User: The target is a DUF1659 domain-containing protein from Viridibacillus.

Target sequence: MATFNFSNATLRLSFVVGTNDKGEPVEKKKTYNNIKKGVQVESLVTVSNVIAGLTGNTMSKVEFNELQEVLSN

Starting nanobody, numbered sequentially along the chain: EVQLVESGGGLVQPGRSLTLSCAASGFSISGELVGWYRQAPGKQRELVAAILDLVEIYADSVKGRFTISRDNAKNSIYLQMNSLRPEDTALYYCAIFKRIGPGRYLPDHKVYWGQGTQVTVSS

A model of the two together, with the target as the first chain:
Amino acid sequence: MATFNFSNATLRLSFVVGTNDKGEPVEKKKTYNNIKKGVQVESLVTVSNVIAGLTGNTMSKVEFNELQEVLSN
Amino acid sequence: EVQLVESGGGLVQPGRSLTLSCAASGFSISGELVGWYRQAPGKQRELVAAILDLVEIYADSVKGRFTISRDNAKNSIYLQMNSLRPEDTALYYCAIFKRIGPGRYLPDHKVYWGQGTQVTVSS
């Protein structure tokens, strides 16, 4: 019987920090990786909004990635 | 009235450990984002760690060495600091980010700060 086993999860925030010579947004990304299995999306939103408020930069994207191990026992 | 009292700071040698505590009163921390910040002389205050539910956030400089935790029943926040380095020397503040309304845009939190506890890491 095969199963998925939670390995880790990351939250990646993207911020607009300026524009380049072509007028395109320049973004900076910050990744957070201490997220436990079963996290609720509402908690990710709250944390992201608080972090963004501390920087003064516009947050352009919030990404959640979860890695699972495939086990065949 | 909301009060935050930090404790556990001190002078320690490099490689040693300290545990910081923050006792909150006048307000329940349950369900709120809580964290620790630090400020070294001549530098800006920086986020060290924060926790909400199943999310723990750490600054890159402390990842793997520091662990944040909370005890909602004791209304307290902790920071376990292992493998301390001279660059960890700073005044450490606990913080509570209280949500001030449902569905509001950023910034939508009021921040409560403690007075800080000094951590000095030196030979």
């Amino acid at each position: 019987m095969a199963t998925f086993n939670f390995s880790n999860a990351t939250l990646r925030l993207s911020f607009v920090v300026g524009t380049n010579d072509k007028g395109e947004p320049v973004e900076k990304k910050k990744t957070y990786n201490n997220i436990k299995k079963g996290v609720q999306v509402e908690s990710l939103v709250t944390v992201s909004n608080v972090i963004a408020g501390l920087t003064g930069n516009t947050m352009s994207k919030v990404e959640f990635n979860e890695l699972q191990e495939v086990l065949s026992n | 009235e909301v009060q935050l009292v930090e404790s556990g700071g001190g002078l320690v040698q490099p490689g040693r450990s300290l545990t910081l505590s923050c006792a909150a009163s006048g307000f329940s921390i349950s369900g709120e984002l809580v964290g620790w910040y630090r400020q070294a002389p001549g530098k800006q205050r920086e986020l060290v760690a924060a926790i909400l539910d199943l999310v723990e956030i750490y600054a890159d400089s402390v990842k793997g060495r520091f662990t944040i935790s909370r005890d909602n029943a004791k209304n307290s926040i902790y920071l376990q600091m292992n493998s301390l380095r001279p660059e960890d020397t700073a005044l450490y503040y606990c913080a509570i980010f209280k949500r001030i309304g449902p569905g509001r845009y950023l910034p939508d939190h009021k921040v409560y700060w403690g007075q800080g506890t000094q951590v000095t890491v030196s030979s």

Expert: Every structure and binding outcome here is a prediction from a modeled interface, not a measurement.

User: Is binding tighter or looser with leucine in place of the binder's Tyr58, in CDR2?

Expert: The starting design has no reliable pose, so Tyr58's contacts are unknown. The prediction is neither, really. With leucine the binder still cannot be placed with confidence, and the starting design stays.

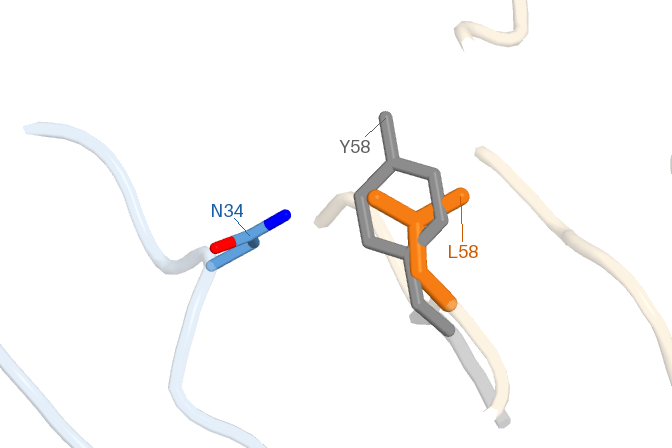
Leucine (orange) in place of Tyr58 (gray), with target Asn34 in blue. Each close-up shows one of several predicted models, with close polar atoms joined by dashes; the description keeps to bonds found in a majority of the models.

User: Tyr105 in CDR3 has no known contacts either. With glycine in its place, how well does the binder bind?

Expert: Better than before, by prediction. A pose emerges, with Gly105 just grazing target Asn49. Removing the bulky ring may relieve crowding or let the loop bend more freely. This becomes the best design so far.

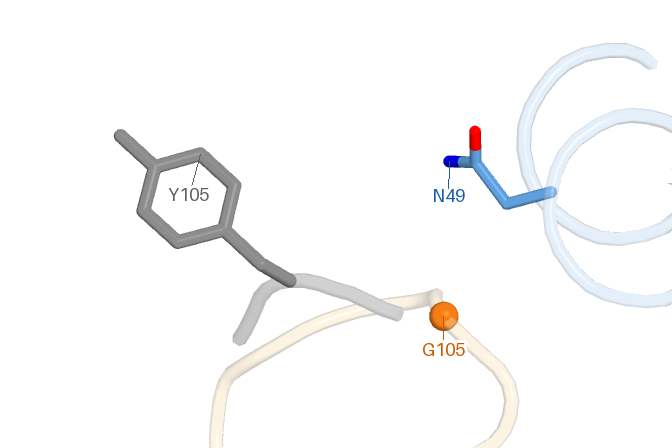
Glycine in place of Tyr105 near target Asn49, with the old binder laid onto the new pose.

User: Next door, Arg104 lies against target Glu42 and Val45 and forms a salt bridge with the glutamate. How does binding shift, if at all, with lysine in its place?

Expert: Predicted binding hardly shifts. Lysine keeps the salt bridge and the Val45 contact, so one long, positive side chain seems to stand in for another. Arg104 stays.

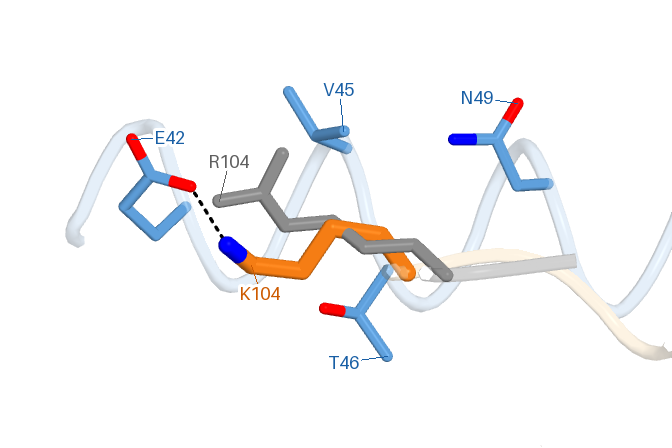
Lysine in place of Arg104, with target Glu42, Val45, Thr46 and Asn49.

User: In CDR2, Leu54 makes a backbone hydrogen bond with target Lys36 and rests against Lys36, Gly38 and Val39. Would tryptophan in its place disrupt binding?

Expert: Yes, predicted binding is severely disrupted, and no dependable pose remains. The large, rigid ring may not fit against this target loop while the backbones stay paired. Leu54 is kept.

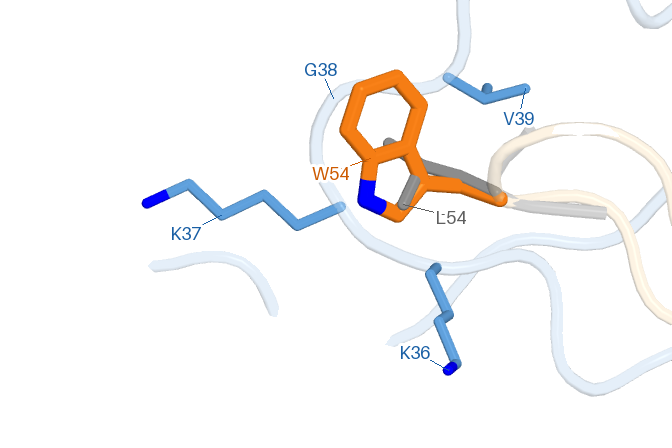
Tryptophan in place of Leu54, with target Lys36 through Val39.

User: Leu52, also in CDR2, sits against Ser43, Thr46 and Val47 on the target's helix. Tighter or looser with alanine in its place?

Expert: Much looser, in the prediction. The binder no longer settles into a clear pose, probably because a lone methyl group cannot cover the helix surface that leucine reaches. Leu52 stays.

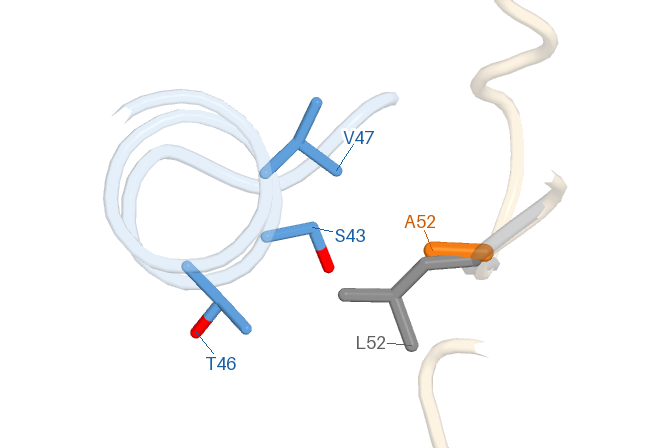
Alanine in place of Leu52, with target Ser43, Thr46 and Val47.

User: In CDR2, Glu56 pairs its backbone with target Asn34 and its charge with Lys36. In CDR3, Phe97 touches target Val50, and Arg104 meets Glu42 and Val45. How well does the binder bind with leucine in place of Glu56, methionine in place of Phe97 and asparagine in place of Arg104?

Expert: It is expected to bind less well, and the pose becomes uncertain. Removing the charges behind two salt bridges is a plausible cause, but no single mutation can be blamed. None is carried forward.

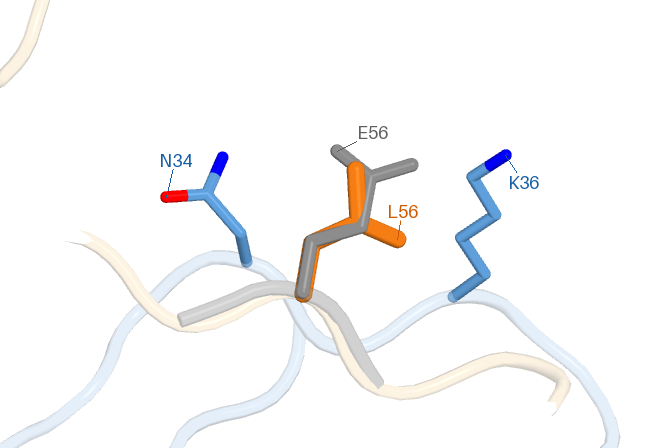
Leucine in place of Glu56, with target Asn34 and Lys36.

User: Leu33 in CDR1 touches target Val50. Can you tell me how binding shifts, if at all, with methionine in its place?

Expert: Predicted binding shifts upward. Met33 reaches both Val47 and Val50, so its longer, flexible chain seems to suit this hydrophobic face of the target's helix. Binder Val55 also gains target Ile35, although Arg104 loses its salt bridge and Val45 contact, and binder Leu106 leaves target Gly53. This is now the best design so far.

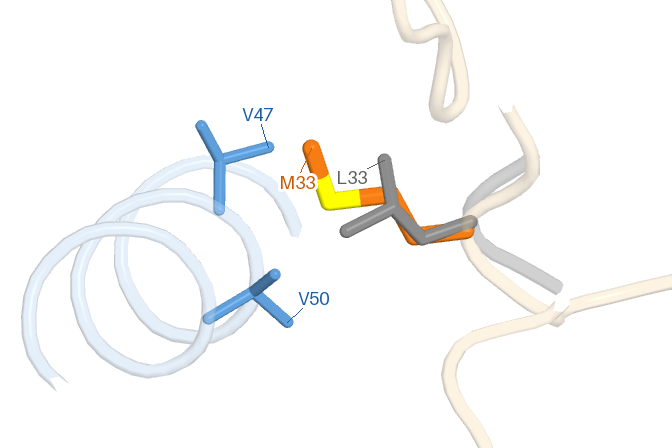
Methionine in place of Leu33, with target Val47 and Val50.

User: In this design, binder Tyr58 leans on target Asn34. Would isoleucine in its place disrupt binding?

Expert: Yes, modeled binding weakens. Isoleucine only brushes Asn34, perhaps because it lacks the ring's reach in this pose. Binder Phe97 gains target Leu54, but binder Asp53 and Val55 lose their packing against Ser43 and Ile35, respectively. The mutation is not kept.

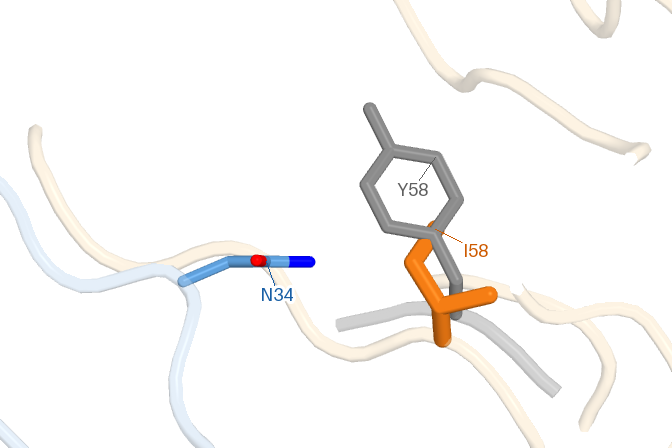
Isoleucine in place of Tyr58, with target Asn34.

User: Ile57 in CDR2 nestles against target Tyr32, Val47 and Ile51. Tighter or looser with leucine in its place?

Expert: Looser, by prediction. Leucine touches the same three residues, while binder Phe97 gains target Leu54 and binder Asp53 loses its packing against Ser43. These contacts do not clearly explain the decline. The best design so far is unchanged.

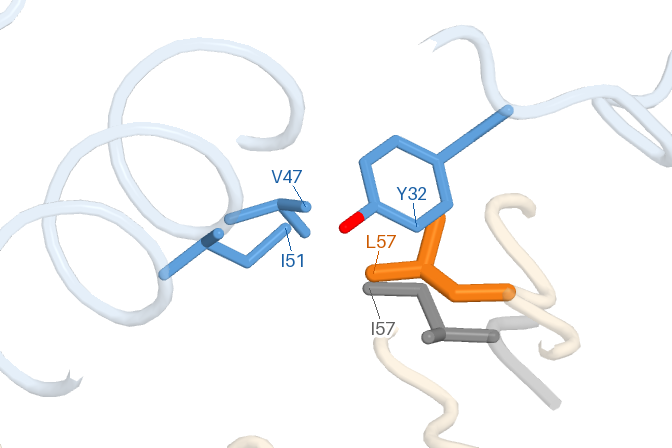
Leucine in place of Ile57, with target Tyr32, Val47 and Ile51.

User: With lysine in place of Tyr58, which still rests on target Asn34, how well does the binder bind?

Expert: Far less well, according to the prediction. Lysine finds no lasting contact, though binder Phe97 again gains target Leu54. A flexible, charged chain is probably a poor substitute for the ring's flat surface, and the mutation is dropped.

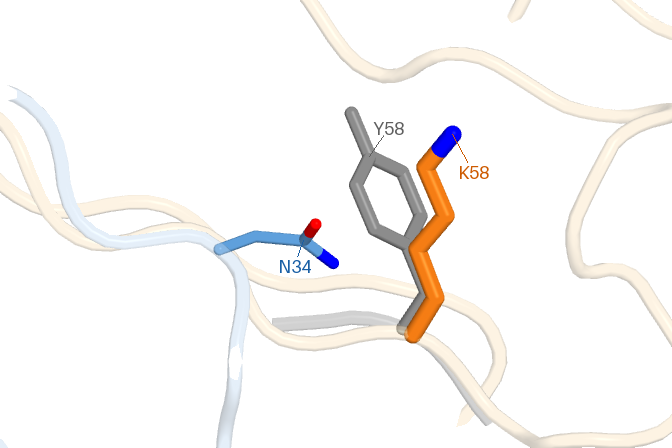
Lysine in place of Tyr58, with target Asn34.

User: Binder Leu52 covers target Ser43, Thr46 and Val47, binder Val55 touches Ile35 and Val47, and Pro107 in CDR3 has no regular partner. How does binding shift with glycine in place of Leu52, alanine in place of Val55 and lysine in place of Pro107?

Expert: It shifts sharply downward in the prediction, leaving no trustworthy pose. Losing Leu52 is the likeliest cause, since alanine there is very damaging on its own, but this design does not separate the three mutations. The combination is discarded.

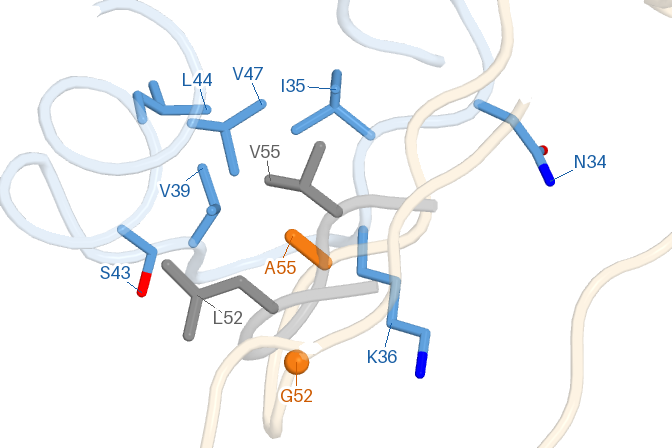
Alanine in place of Val55 and glycine in place of Leu52, with target residues including Ile35, Ser43 and Val47.

User: Would valine in place of the binder's Leu54, which lies along target Lys36, Gly38 and Val39, disrupt binding?

Expert: Yes, predicted binding falls steeply, and the binder cannot be placed reliably. With both the shorter valine and the larger tryptophan faring badly, this spot appears to need something close to leucine's size and shape. Leucine stays.

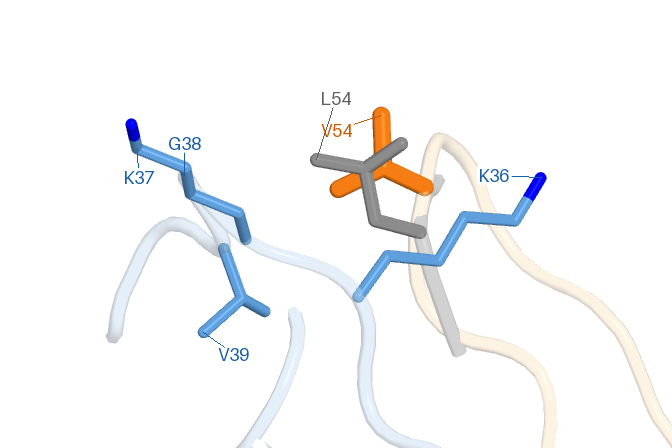
Valine in place of Leu54, with target Lys36 through Val39.

User: Binder Val55 still touches target Ile35 and Val47, Tyr58 rests on Asn34, and Pro107 has no stable contact. Tighter or looser with alanine in place of Val55, isoleucine in place of Tyr58 and lysine in place of Pro107?

Expert: Tighter, by prediction, and the pose shifts. Ala55 skims target Val39, Ser43, Leu44 and Val47. Ile58 touches Asn34 and pairs its backbone with target Asn33, while Lys107 finds no consistent partner.

Elsewhere, the binder's framework Leu47 gains target Tyr32 and Ile51, and Glu56 moves its backbone bond from Asn34 to Ile35. Binder Asp53 and Ile57 lose their packing against Ser43 and Val47, respectively. Isoleucine alone at position 58 is unfavorable, so the gain probably depends on the combination reseating the binder. All three mutations enter the best design so far.

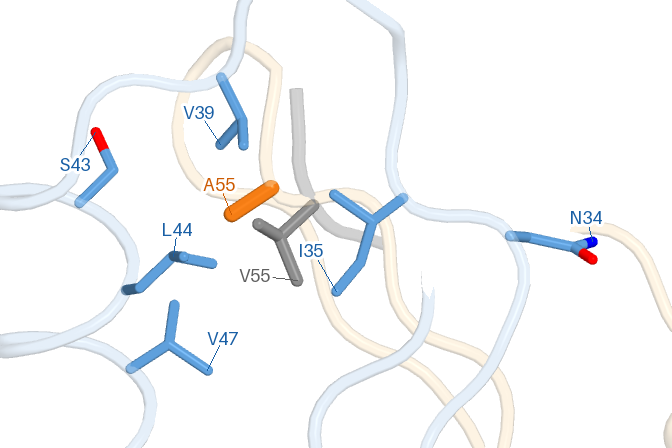
Alanine in place of Val55, with target residues including Ile35, Val39, Ser43, Leu44 and Val47.

User: With methionine in place of Ile58, now beside target Asn33 and Asn34, how well does the binder bind?

Expert: About as well as before, the prediction says. Methionine keeps both contacts, and the bond to Asn33 uses the backbone, which may explain the tolerance. Ile58 stays.

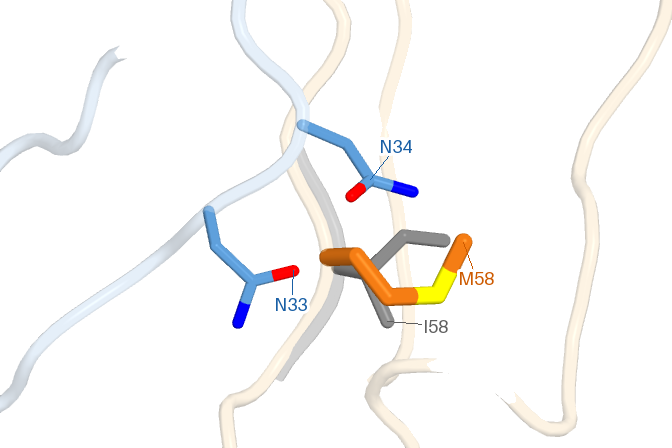
Methionine in place of Ile58, with target Asn33 and Asn34.

User: Leu106 in CDR3 covers target Val50, Gly53 and Leu54. How does binding shift, if at all, with tyrosine in its place?

Expert: Modeled binding doesn't shift appreciably. Tyrosine covers the same residues, and binder His109 gains Val50. This part of the helix seems to have room for a ring without rewarding it, so Leu106 remains.

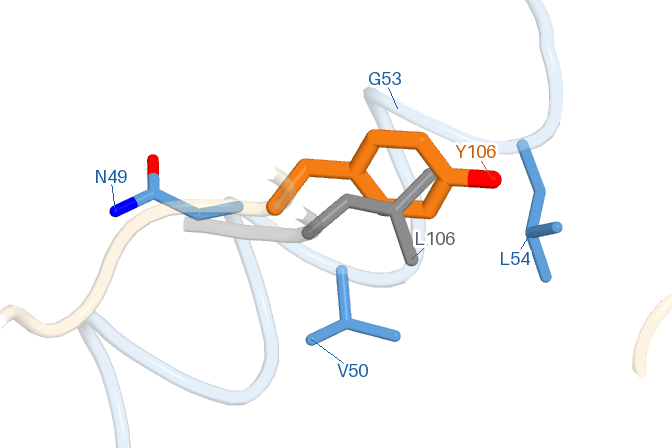
Tyrosine in place of Leu106, with target Asn49, Val50, Gly53 and Leu54.

User: Binder Ile57 now touches target Tyr32 and Ile35. Would leucine in its place disrupt binding in this design?

Expert: No, it enhances predicted binding. Leu57 meets target Tyr32 and Val47. Binder Glu56 gains packing and a hydrogen bond with Asn34, and binder Ala59 gains Tyr32, although Asp53 loses a hydrogen bond to Ser43. The same mutation is unfavorable in the earlier pose, so leucine's branching probably suits the shifted one. This becomes the best design so far.

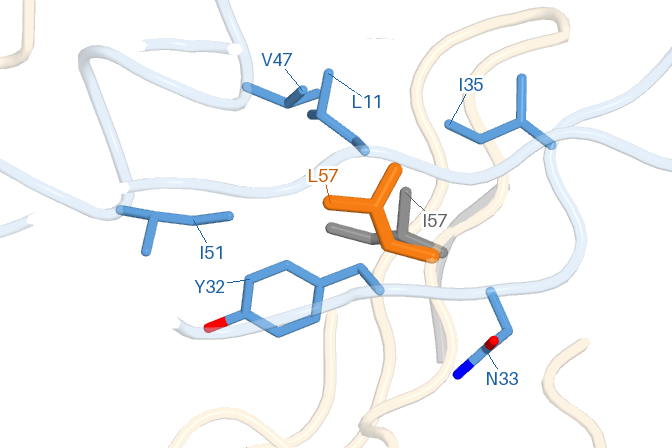
Leucine in place of Ile57, with target residues including Tyr32, Ile35, Val47 and Ile51.

User: In CDR3, Phe97 covers target Val50 and Leu54. Arg104 lies along target Glu42, Val45 and Thr46, with a backbone hydrogen bond to Asn49, which Gly105 grazes. Tighter or looser with arginine in place of Phe97, tyrosine in place of Arg104 and leucine in place of Gly105?

Expert: Much looser, as modeled. Arg97 keeps only Val50, Tyr104 loses Thr46, and Leu105 just brushes Asn49. Binder Asp53 gains contacts with target Gln40 and Ser43, but binder Leu47 leaves Tyr32 and Ile51, and Glu56 loses its backbone bond to Ile35. A charge on a hydrophobic patch and renewed bulk at position 105 could both contribute, though neither is isolated. None is kept.

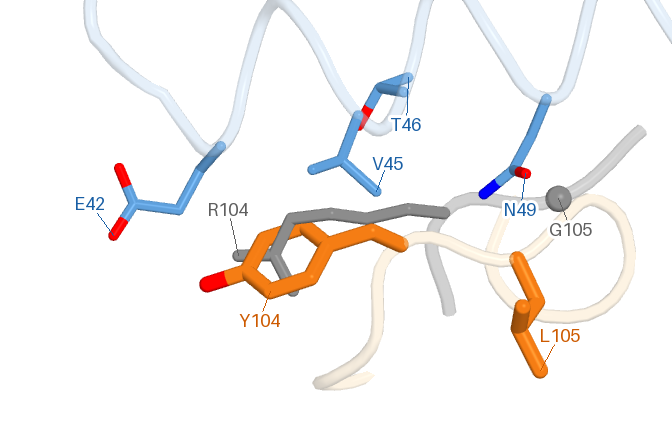
Tyrosine in place of Arg104 and leucine in place of Gly105, with target Glu42, Val45, Thr46 and Asn49.

User: With isoleucine in place of Leu106, over target Val50, Gly53 and Leu54, how well does the binder bind?

Expert: It is expected to bind about as well as before. All three contacts persist, suggesting that covering this patch matters more than exact shape. Leu106 stays.

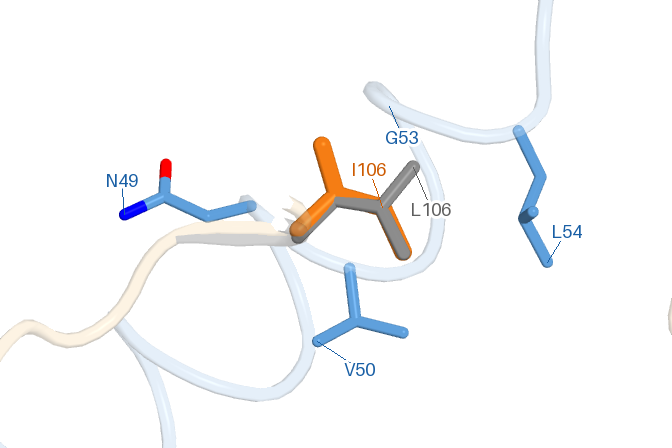
Isoleucine in place of Leu106, with target Asn49, Val50, Gly53 and Leu54.

User: Asp53 in CDR2 makes only glancing contact with target Ser43. How does binding shift, if at all, with asparagine in its place?

Expert: It stays about level in the prediction. Asn53 forms a hydrogen bond to Ser43, but binder Glu56 loses its bond and packing with Asn34, so the changes may cancel. Asp53 is retained.

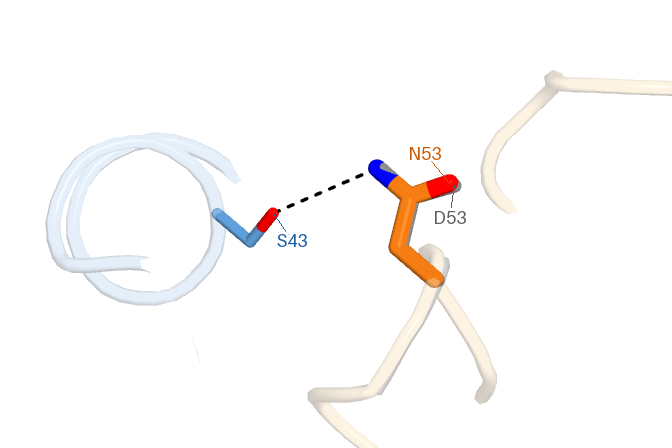
Asparagine in place of Asp53, with target Ser43.

User: Which design is best overall?

Expert: It is the one carrying Met33, Ala55, Leu57, Ile58, Gly105 and Lys107. Its predicted binding is far better than the starting design's, and its interface is modeled with confidence.

Final sequence: EVQLVESGGGLVQPGRSLTLSCAASGFSISGEMVGWYRQAPGKQRELVAAILDLAELIADSVKGRFTISRDNAKNSIYLQMNSLRPEDTALYYCAIFKRIGPGRGLKDHKVYWGQGTQVTVSS

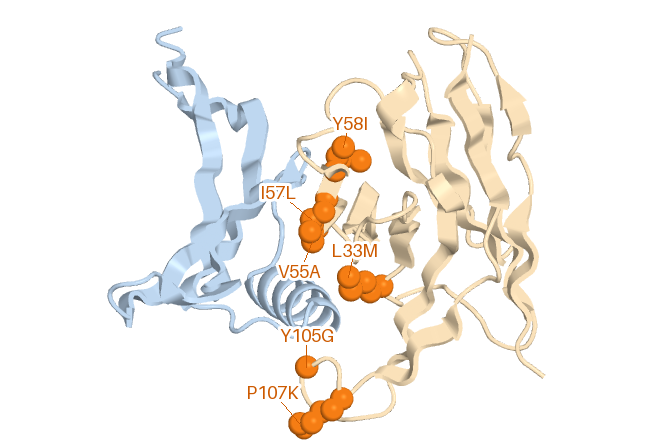
The final complex, with the target pale blue, the binder pale orange and side chains that differ from the start as orange spheres.

User: What does this target want from a binder?

Expert: The predictions favor hydrophobic cover along the target's helix from Ser43 to Leu54, supplied by the binder's Met33, Leu52, Leu57, Phe97 and Leu106, with framework Tyr37, Leu47 and Trp113. They also favor backbone pairing beside the helix, where binder Leu54, Glu56, Ile58 and Asp60 bond to target Lys36, Ile35, Asn33 and Thr31, respectively.

On the binder, the clearest preferences are leucine at 52 and 54, methionine over leucine at 33, and glycine over tyrosine at 105. Position 104 accepts arginine or lysine near target Glu42, and 106 accepts leucine, isoleucine or tyrosine. Positions 57 and 58 depend on context: the final pose favors leucine at 57, and once the backbone at 58 is paired, isoleucine or methionine serves there.

The predictions argue against shrinking binder Leu52, putting valine or tryptophan at 54, or placing lysine at 58 in the earlier pose. Both combinations that replace Phe97 and Arg104 also fare worse, so keeping that aromatic ring and positive charge is the safer choice.